The target is an RHS repeat-associated core domain-containing protein from Xenorhabdus.

Target sequence: MGGLNPYSYVHNPVGRVDPLGLNSELIATQEKINSILREHLPEIRKIDPNAEIGYRGSAASGISKAHDPSIARPVNLKSFDVDAFIKSDYLGYDTRYTNRRRDGNKFPEIAKIEQDIDKKLRAALPGLRDEAFGFRIYKSHELDDYLRKGDKQVIISCK

Starting minibinder sequence: DEFPEDELLKMSAEELAAKFHMKHMELKAEYGPEMQTIWRDMHPIFRALNKIERGGGDKKVKKKNLKKARKLMKQLKKNAKKEAAQ

This is the structural model for those sequences.
């Protein structure tokens, strides 16, 4: 009877987060990611001066599997990914893309930037999973729609 | 007129985006990739194309935003020509 009480389970997921310890480590991790991405924003903006870059997913929100509250948990900073994006209508409307899974490496100049970022991220973040770093390219309205639905996004500020 | 309204209204959102994107590439080739006026002025054109794409075939949304994109492209071409003359 108390074991299926939806109030205690639904309300309590927030209360189980260790805000000072987990938030501190997450913020420090995010600052490293932000610093590295910021170094490369000018190179992306040579391709599209209106482009923005950032990341979403568990590195941004601090919550893994956030789409399903029954299995959502704090991000594991010993084994995580950086779900990085380029927000660019110029690149997103490029005809070499035929669906929304737009990998940045279809542009050789972006692939080079991705390789440089990958080296820096691996040097700074021992918890990063082995998958090579890559940008996913989004049109503006696609990321804006995610934001409207509550997506957590970190946008890199540089001017 | 490169962008006659009645021809454009017959195009899909994908065909419209390709047409305006191709024109952007042509302008980059003509004036050089570093002319910031072209990049600045293309931004609201892409926003209008975004709205057409999100409209899912709604004729009123398409017509409104297509008129906006056409006007902005004309202004972009004027601004680029003016800047190049300086």
């Amino acid at each position: 009877m108390g074991g299926l009480n939806p109030y205690s389970y639904v309300h309590n997921p927030v209360g189980r987060v260790d805000p000072l310890g987990l938030n501190s480590e997450l913020i420090a991790t995010q600052e490293k990611i932000n610093s590295i991405l910021r170094e490369h924003l000018p190179e992306i903006r040579k391709i599209d001066p209106n482009a923005e870059i950032g990341y979403r997913g568990s590195a941004a929100s601090g919550i893994s599997k956030a789409h399903d509250p029954s299995i959502a948990r704090p991000v594991n900073l010993k084994s995580f990914d950086v779900d990085a994006f380029i927000k660019s209508d110029y690149l997103g409307y490029d005809t070499r893309y035929t669906n929304r899974r737009r990998d940045g490496n279809k542009f050789p100049e972006i692939a080079k930037i991705e390789q440089d970022i990958d080296k820096k991220l691996r040097a700074a973040l021992p918890g990063l999973r082995d998958e090579a770093f890559g940008f996913r390219i989004y049109k503006s309205h696609e990321l804006d729609d995610y934001l409207r639905k509550g997506d957590k996004q970190v946008i890199i500020s540089c001017k | 007129d490169e962008f006659p309204e009645d021809e454009l209204l017959k195009m899909s959102a994908e065909e419209l985006a390709a047409k305006f994107h191709m024109k952007h590439m042509e302008l980059k080739a003509e004036y050089g990739p570093e002319m910031q006026t072209i990049w600045r002025d293309m931004h609201p054109i892409f926003r209008a194309l975004n709205k057409i794409e999100r409209g899912g075939g709604d004729k009123k949304v398409k017509k409104k935003n297509l008129k906006k994109a056409r006007k902005l492209m004309k202004q972009l071409k004027k601004n680029a020509k003016k800047e190049a003359a300086q």

All structures and binding effects described here are predicted by computation, not measured.

What happens when the binder's Met25, which sits in helix 2 and only grazes target Tyr90, is changed to Phe?

Result: Predicted binding is reduced, and the starting design remains the current lead. The model cannot place the variant on the target with confidence, so its contacts are unknown. A rigid ring may fit this spot less easily than flexible methionine.

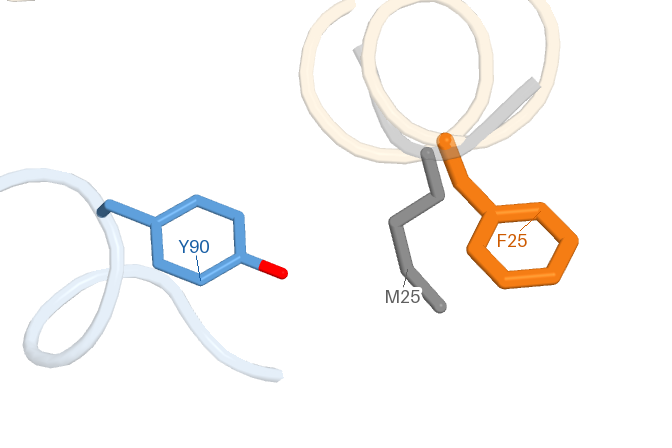
Binder Met25 to Phe near target Tyr90, with the old side chain in gray, the new one in orange and the target in blue. Throughout, dashed lines are the polar contacts of just the one model drawn; the text goes by what most predictions agree on, which may be fewer bonds.

In helix 3, binder Glu53 hydrogen-bonds to target Tyr93 and forms a salt bridge with target Lys139, while lying close to the like charge of target Glu142. How does Glu53 to Ser fare?

Result: The variant ranks worse than the current lead. No reliable bound structure emerges, but serine is short and uncharged, so losing the salt bridge probably costs more than is gained by easing repulsion from target Glu142.

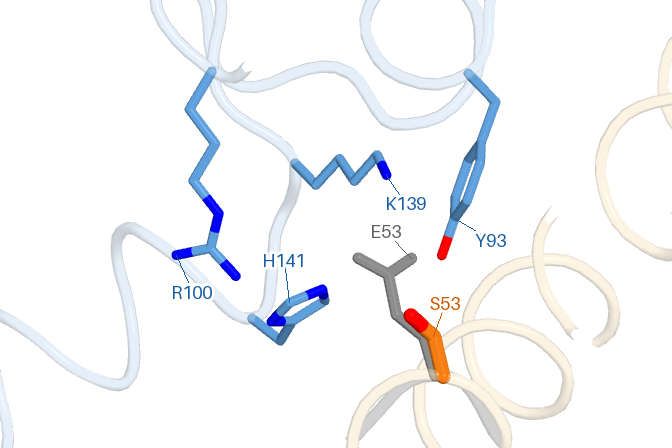
Binder Glu53 to Ser, overlaid on the earlier design's pose, with target Tyr93, Arg100, Lys139 and His141.

Binder Ala17, in helix 2, rests against target Tyr93. What does the substitution Ala17 to Leu do?

Result: By the model, this design is less likely to bind, so Ala17 stays. Its placement on the target is uncertain. One plausible reading is that the space beside the tyrosine ring suits a methyl group and is too tight for leucine.

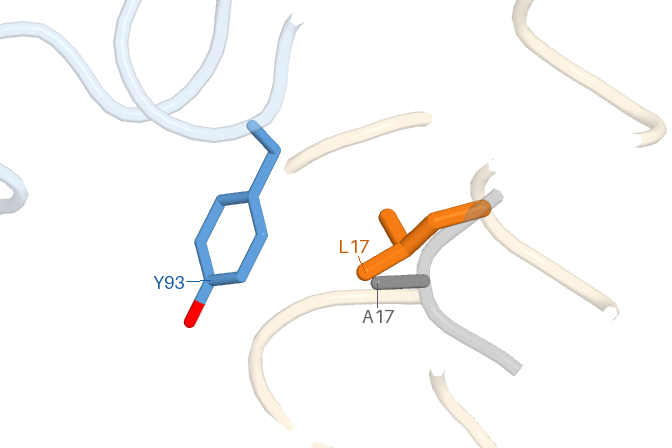
Binder Ala17 to Leu beside target Tyr93.

Trp39, in the binder's helix 3, lies against Asp48, Pro49 and Tyr90 of the target. What follows from changing Trp39 to Tyr?

Result: Predicted binding is reduced, and the substitution is dropped. The model offers no dependable view of the new contacts. Tyrosine is still aromatic, but it has a smaller ring system and a polar hydroxyl that may sit poorly against this patch.

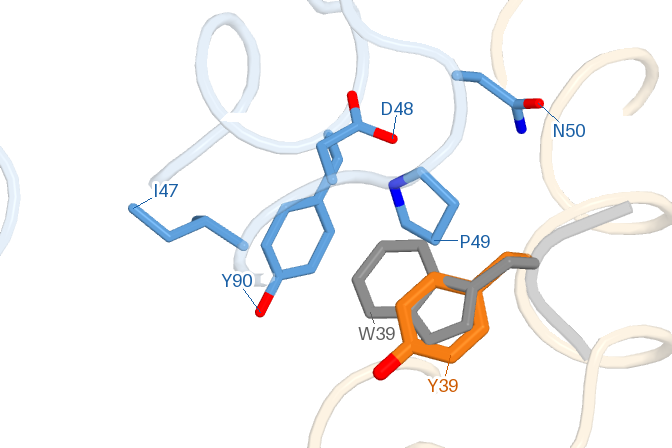
Binder Trp39 to Tyr, with target Ile47, Asp48, Pro49, Asn50 and Tyr90.

Further along helix 3, binder Arg54 leans on target His141 and makes a salt bridge with target Asp145, with the positive charge of target Arg148 nearby. How does Arg54 to Trp compare with the current lead?

Result: It ranks worse. With no trustworthy pose, the reason has to be inferred: tryptophan could in principle stack on a histidine, but it cannot replace the charge pairing with target Asp145.

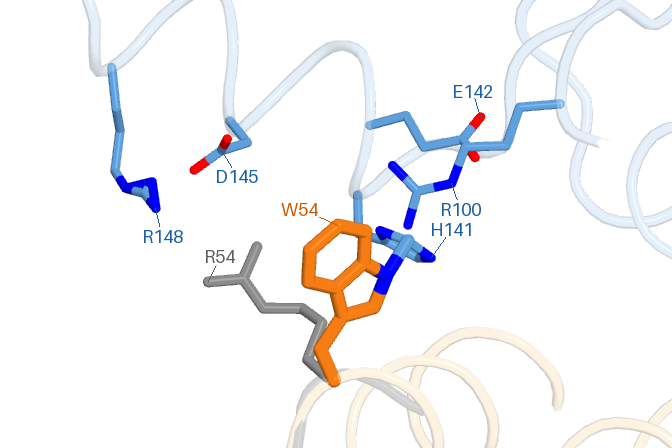
Binder Arg54 to Trp among target Arg100, His141, Glu142, Asp145 and Arg148.

This step returns to binder Trp39 and its contacts with target Asp48, Pro49 and Tyr90. What is the effect of Trp39 to Met?

Result: The model rates the variant as less likely to bind, and Trp39 is kept. How it would dock is unresolved. Methionine is hydrophobic but lacks a flat ring, and aromatic faces often pack well against proline and tyrosine, so shape may matter here.

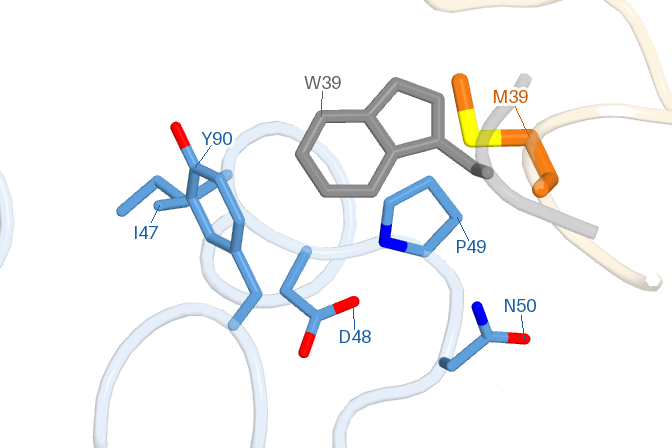
Binder Trp39 to Met, shown with target Ile47, Asp48, Pro49, Asn50 and Tyr90.

What if binder Arg54, which touches target His141 and pairs with target Asp145, is changed to His?

Result: Predicted binding is reduced, so Arg54 stays. The modelled complex is too uncertain to read. Histidine is shorter than arginine and mostly uncharged at neutral pH, so, like tryptophan, it probably gives up the salt bridge.

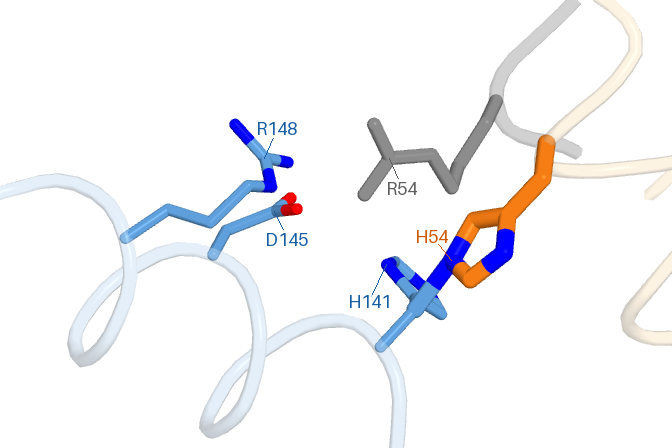
Binder Arg54 to His near target His141, Asp145 and Arg148.

How does the design respond to Trp39 to Phe, at the helix 3 position that covers target Asp48, Pro49 and Tyr90?

Result: Predicted binding is essentially unchanged, and the current lead keeps Trp39. This variant also lacks a reliable pose, so any explanation is tentative. Since Phe holds level where Tyr and Met fall behind, the position seems to prefer an aromatic ring without a hydroxyl.

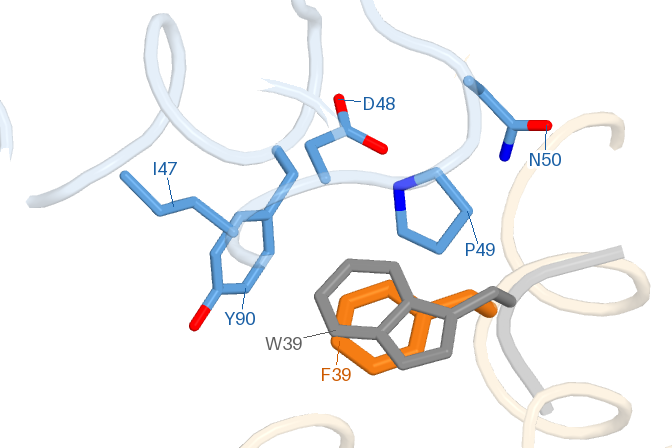
Binder Trp39 to Phe alongside target Ile47, Asp48, Pro49, Asn50 and Tyr90.

Binder Leu49, in helix 3, makes only glancing contact with target Tyr93. What comes of changing Leu49 to Lys?

Result: The design ranks worse and is set aside. The model does not settle on a bound arrangement. Leucine may help form a nonpolar surface around target Tyr93 or support the binder's own fold, and a charged side chain would suit either role less well.

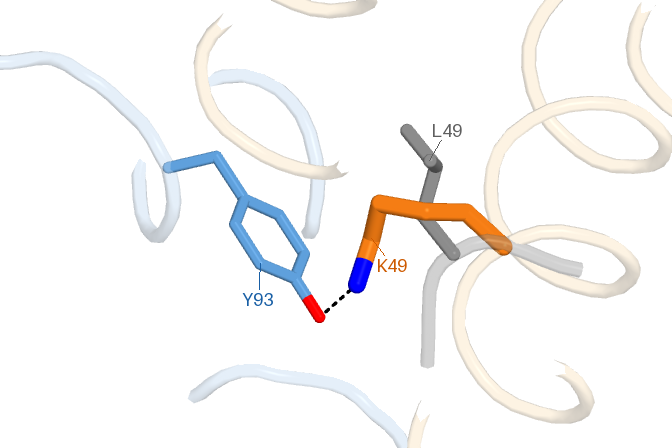
Binder Leu49 to Lys next to target Tyr93.

The binder's Asn50, in helix 3, hydrogen-bonds to target Tyr93 through both backbone and side chain. It also rests on target His141 and hydrogen-bonds to that residue's backbone. What does Asn50 to Asp do?

Result: Binding becomes less likely, by the model, and the binder retains Asn50. The new contacts cannot be assigned with confidence. Aspartate has nearly the same shape, but it adds a negative charge and cannot donate a side-chain hydrogen bond, either of which could upset this network.

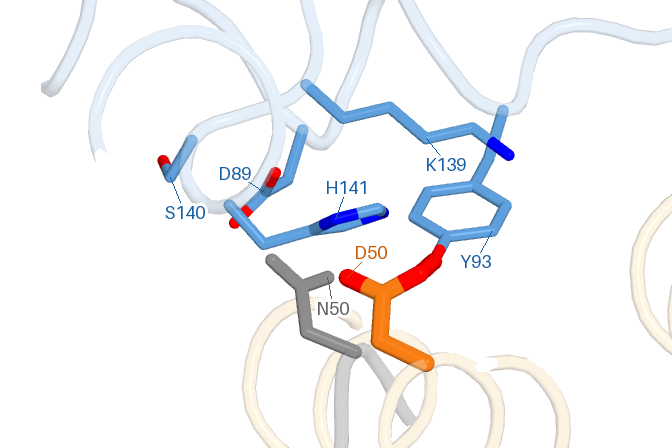
Binder Asn50 to Asp, with target Asp89, Tyr93, Lys139, Ser140 and His141.

Phe46, in the binder's helix 3, sits against target Asp89, Tyr90 and Tyr93. Where does Phe46 to Val rank?

Result: It ranks worse than the current lead, which is still the starting design. No convincing complex is predicted. Valine is probably too short to reach across these target residues as a ring does, and its branching near the backbone is also less favorable in a helix.

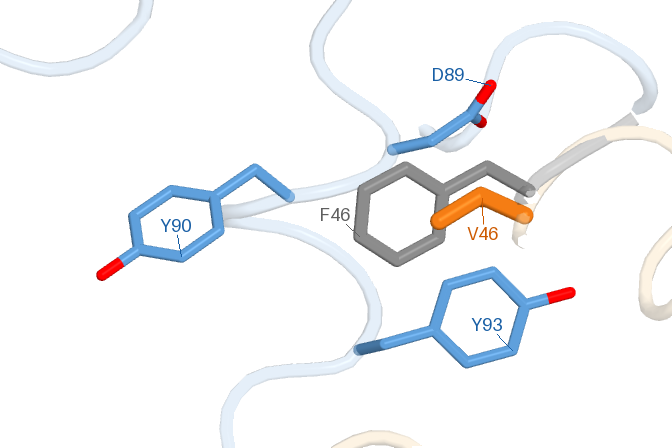
Binder Phe46 to Val facing target Asp89, Tyr90 and Tyr93.

At the same binder position, where the ring meets target Asp89, Tyr90 and Tyr93, what happens with Phe46 to Tyr?

Result: Predicted binding is greatly improved, and this variant becomes the current lead. Tyr46 contacts the same target residues as phenylalanine did, while binder Glu53 now also packs against target Lys139 and His141. Taken with the valine result, this suggests that the site needs a ring. The hydroxyl may suit the polar surroundings of target Asp89, but no hydrogen bond from it to the target appears, so the contacts do not fully explain the size of the gain.

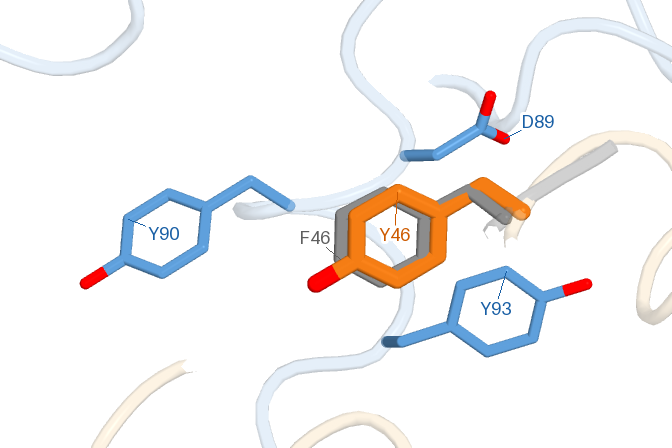
Binder Phe46 to Tyr facing target Asp89, Tyr90 and Tyr93.

With Tyr46 carried forward, binder Glu53 hydrogen-bonds to target Tyr93 and His141 and lies against target Lys139 and His141. It keeps its salt bridge to that lysine and remains near target Glu142. What is the effect of Glu53 to Ile?

Result: Predicted binding is reduced, so the current lead keeps Glu53. Ile53 only brushes target Tyr93 and His141, and the polar interactions at this position are gone. Binder Asn50 gains a hydrogen bond to target Ser140 but loses its bond to the backbone of target His141, and binder Gln36 loses contact with target Pro49. As with serine, the likely cause is the loss of a long, negatively charged side chain that can reach these polar partners.

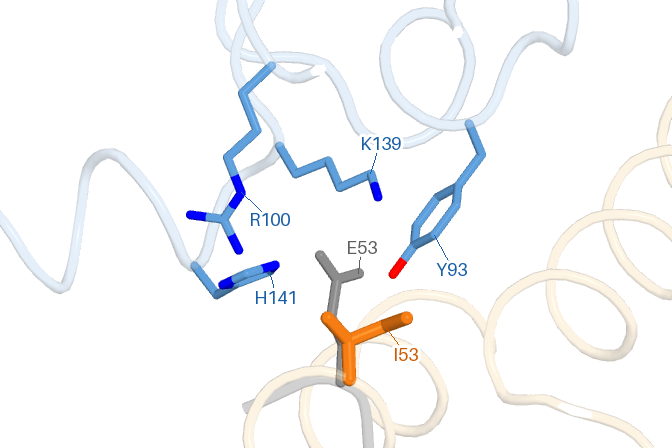
Binder Glu53 to Ile among target Tyr93, Arg100, Lys139 and His141.

Back in helix 2, binder His24 presses against target Tyr90. How does His24 to Glu affect the design?

Result: This step ranks far worse, and His24 is retained. The model no longer finds a credible way to seat the binder. Glutamate removes a ring from beside target Tyr90 and brings negative charge toward a surface that includes target Asp89 and Asp94, and either change could contribute.

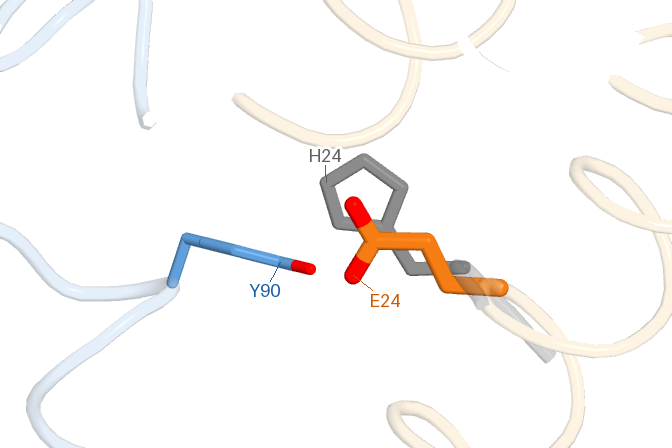
Binder His24 to Glu beside target Tyr90.

Binder His43, in helix 3, is only just in contact with the target's Asn50, a loop residue. What follows from His43 to Lys?

Result: The design is more likely to bind, by the model, and becomes the current lead. Lys43 touches target Asn50 just as lightly, and binder Gln36 loses its contact with target Pro49, so the contacts do not account for the improvement. Longer-range attraction to acidic target residues such as Asp48 and Asp89 is one possibility.

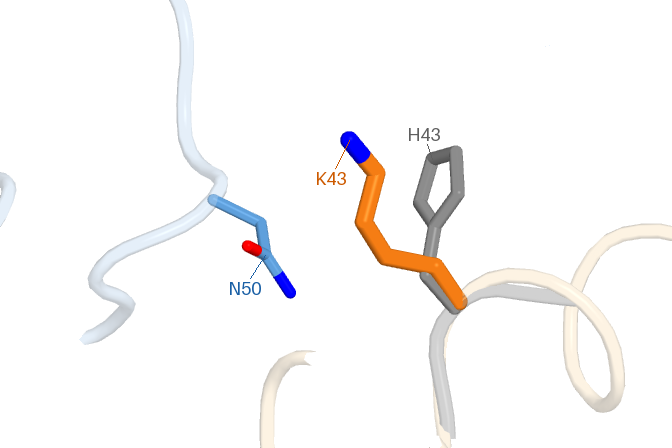
Binder His43 to Lys near target Asn50.

The best design overall carries Phe46 to Tyr and His43 to Lys. It ranks far better than the starting design, and its interface is predicted with confidence.

Final sequence: DEFPEDELLKMSAEELAAKFHMKHMELKAEYGPEMQTIWRDMKPIYRALNKIERGGGDKKVKKKNLKKARKLMKQLKKNAKKEAAQ

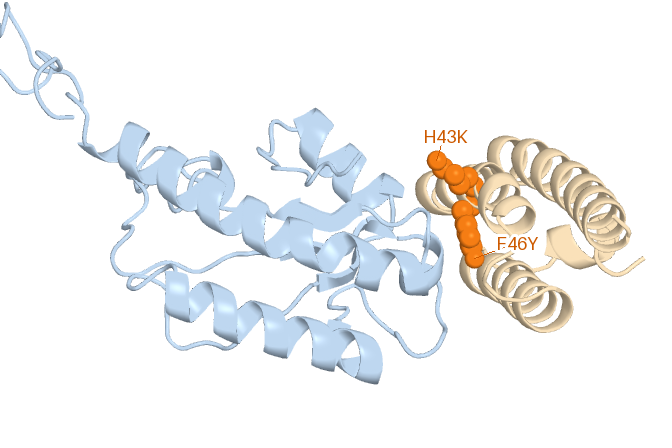
The whole final complex, with the target in pale blue, the binder in pale orange and the substituted binder side chains, Lys43 and Tyr46, as orange spheres.

The predictions favor a binder that surrounds the target's Tyr90 and Tyr93, largely with rings. From binder helix 2, the small Ala17 meets target Tyr93, and His24 and Lys28 lie against target Tyr90, with the lysine also hydrogen-bonding to it. Binder His21 spans both tyrosines and target Asp94, although neither it nor Lys28 is varied here. From helix 3, position 46 does best as Tyr, position 49 prefers nonpolar Leu to Lys, and position 39 calls for Trp or perhaps Phe, over target Asp48, Pro49 and Tyr90.

Toward the target's Lys139, His141 and Asp145, the predictions favor specific polar partners on the binder: a neutral amide at position 50, glutamate at 53 and arginine at 54. Both charged residues rank above their tested replacements despite having like charges nearby. Lys is preferred to His at binder position 43, for reasons that remain unclear.

By the model, the changes to avoid in the binder are added bulk at positions 17 and 25, Tyr or Met at 39, a small side chain at 46, Lys at 49, Asp at 50, loss of the salt bridges at 53 and 54, and especially Glu in place of His24.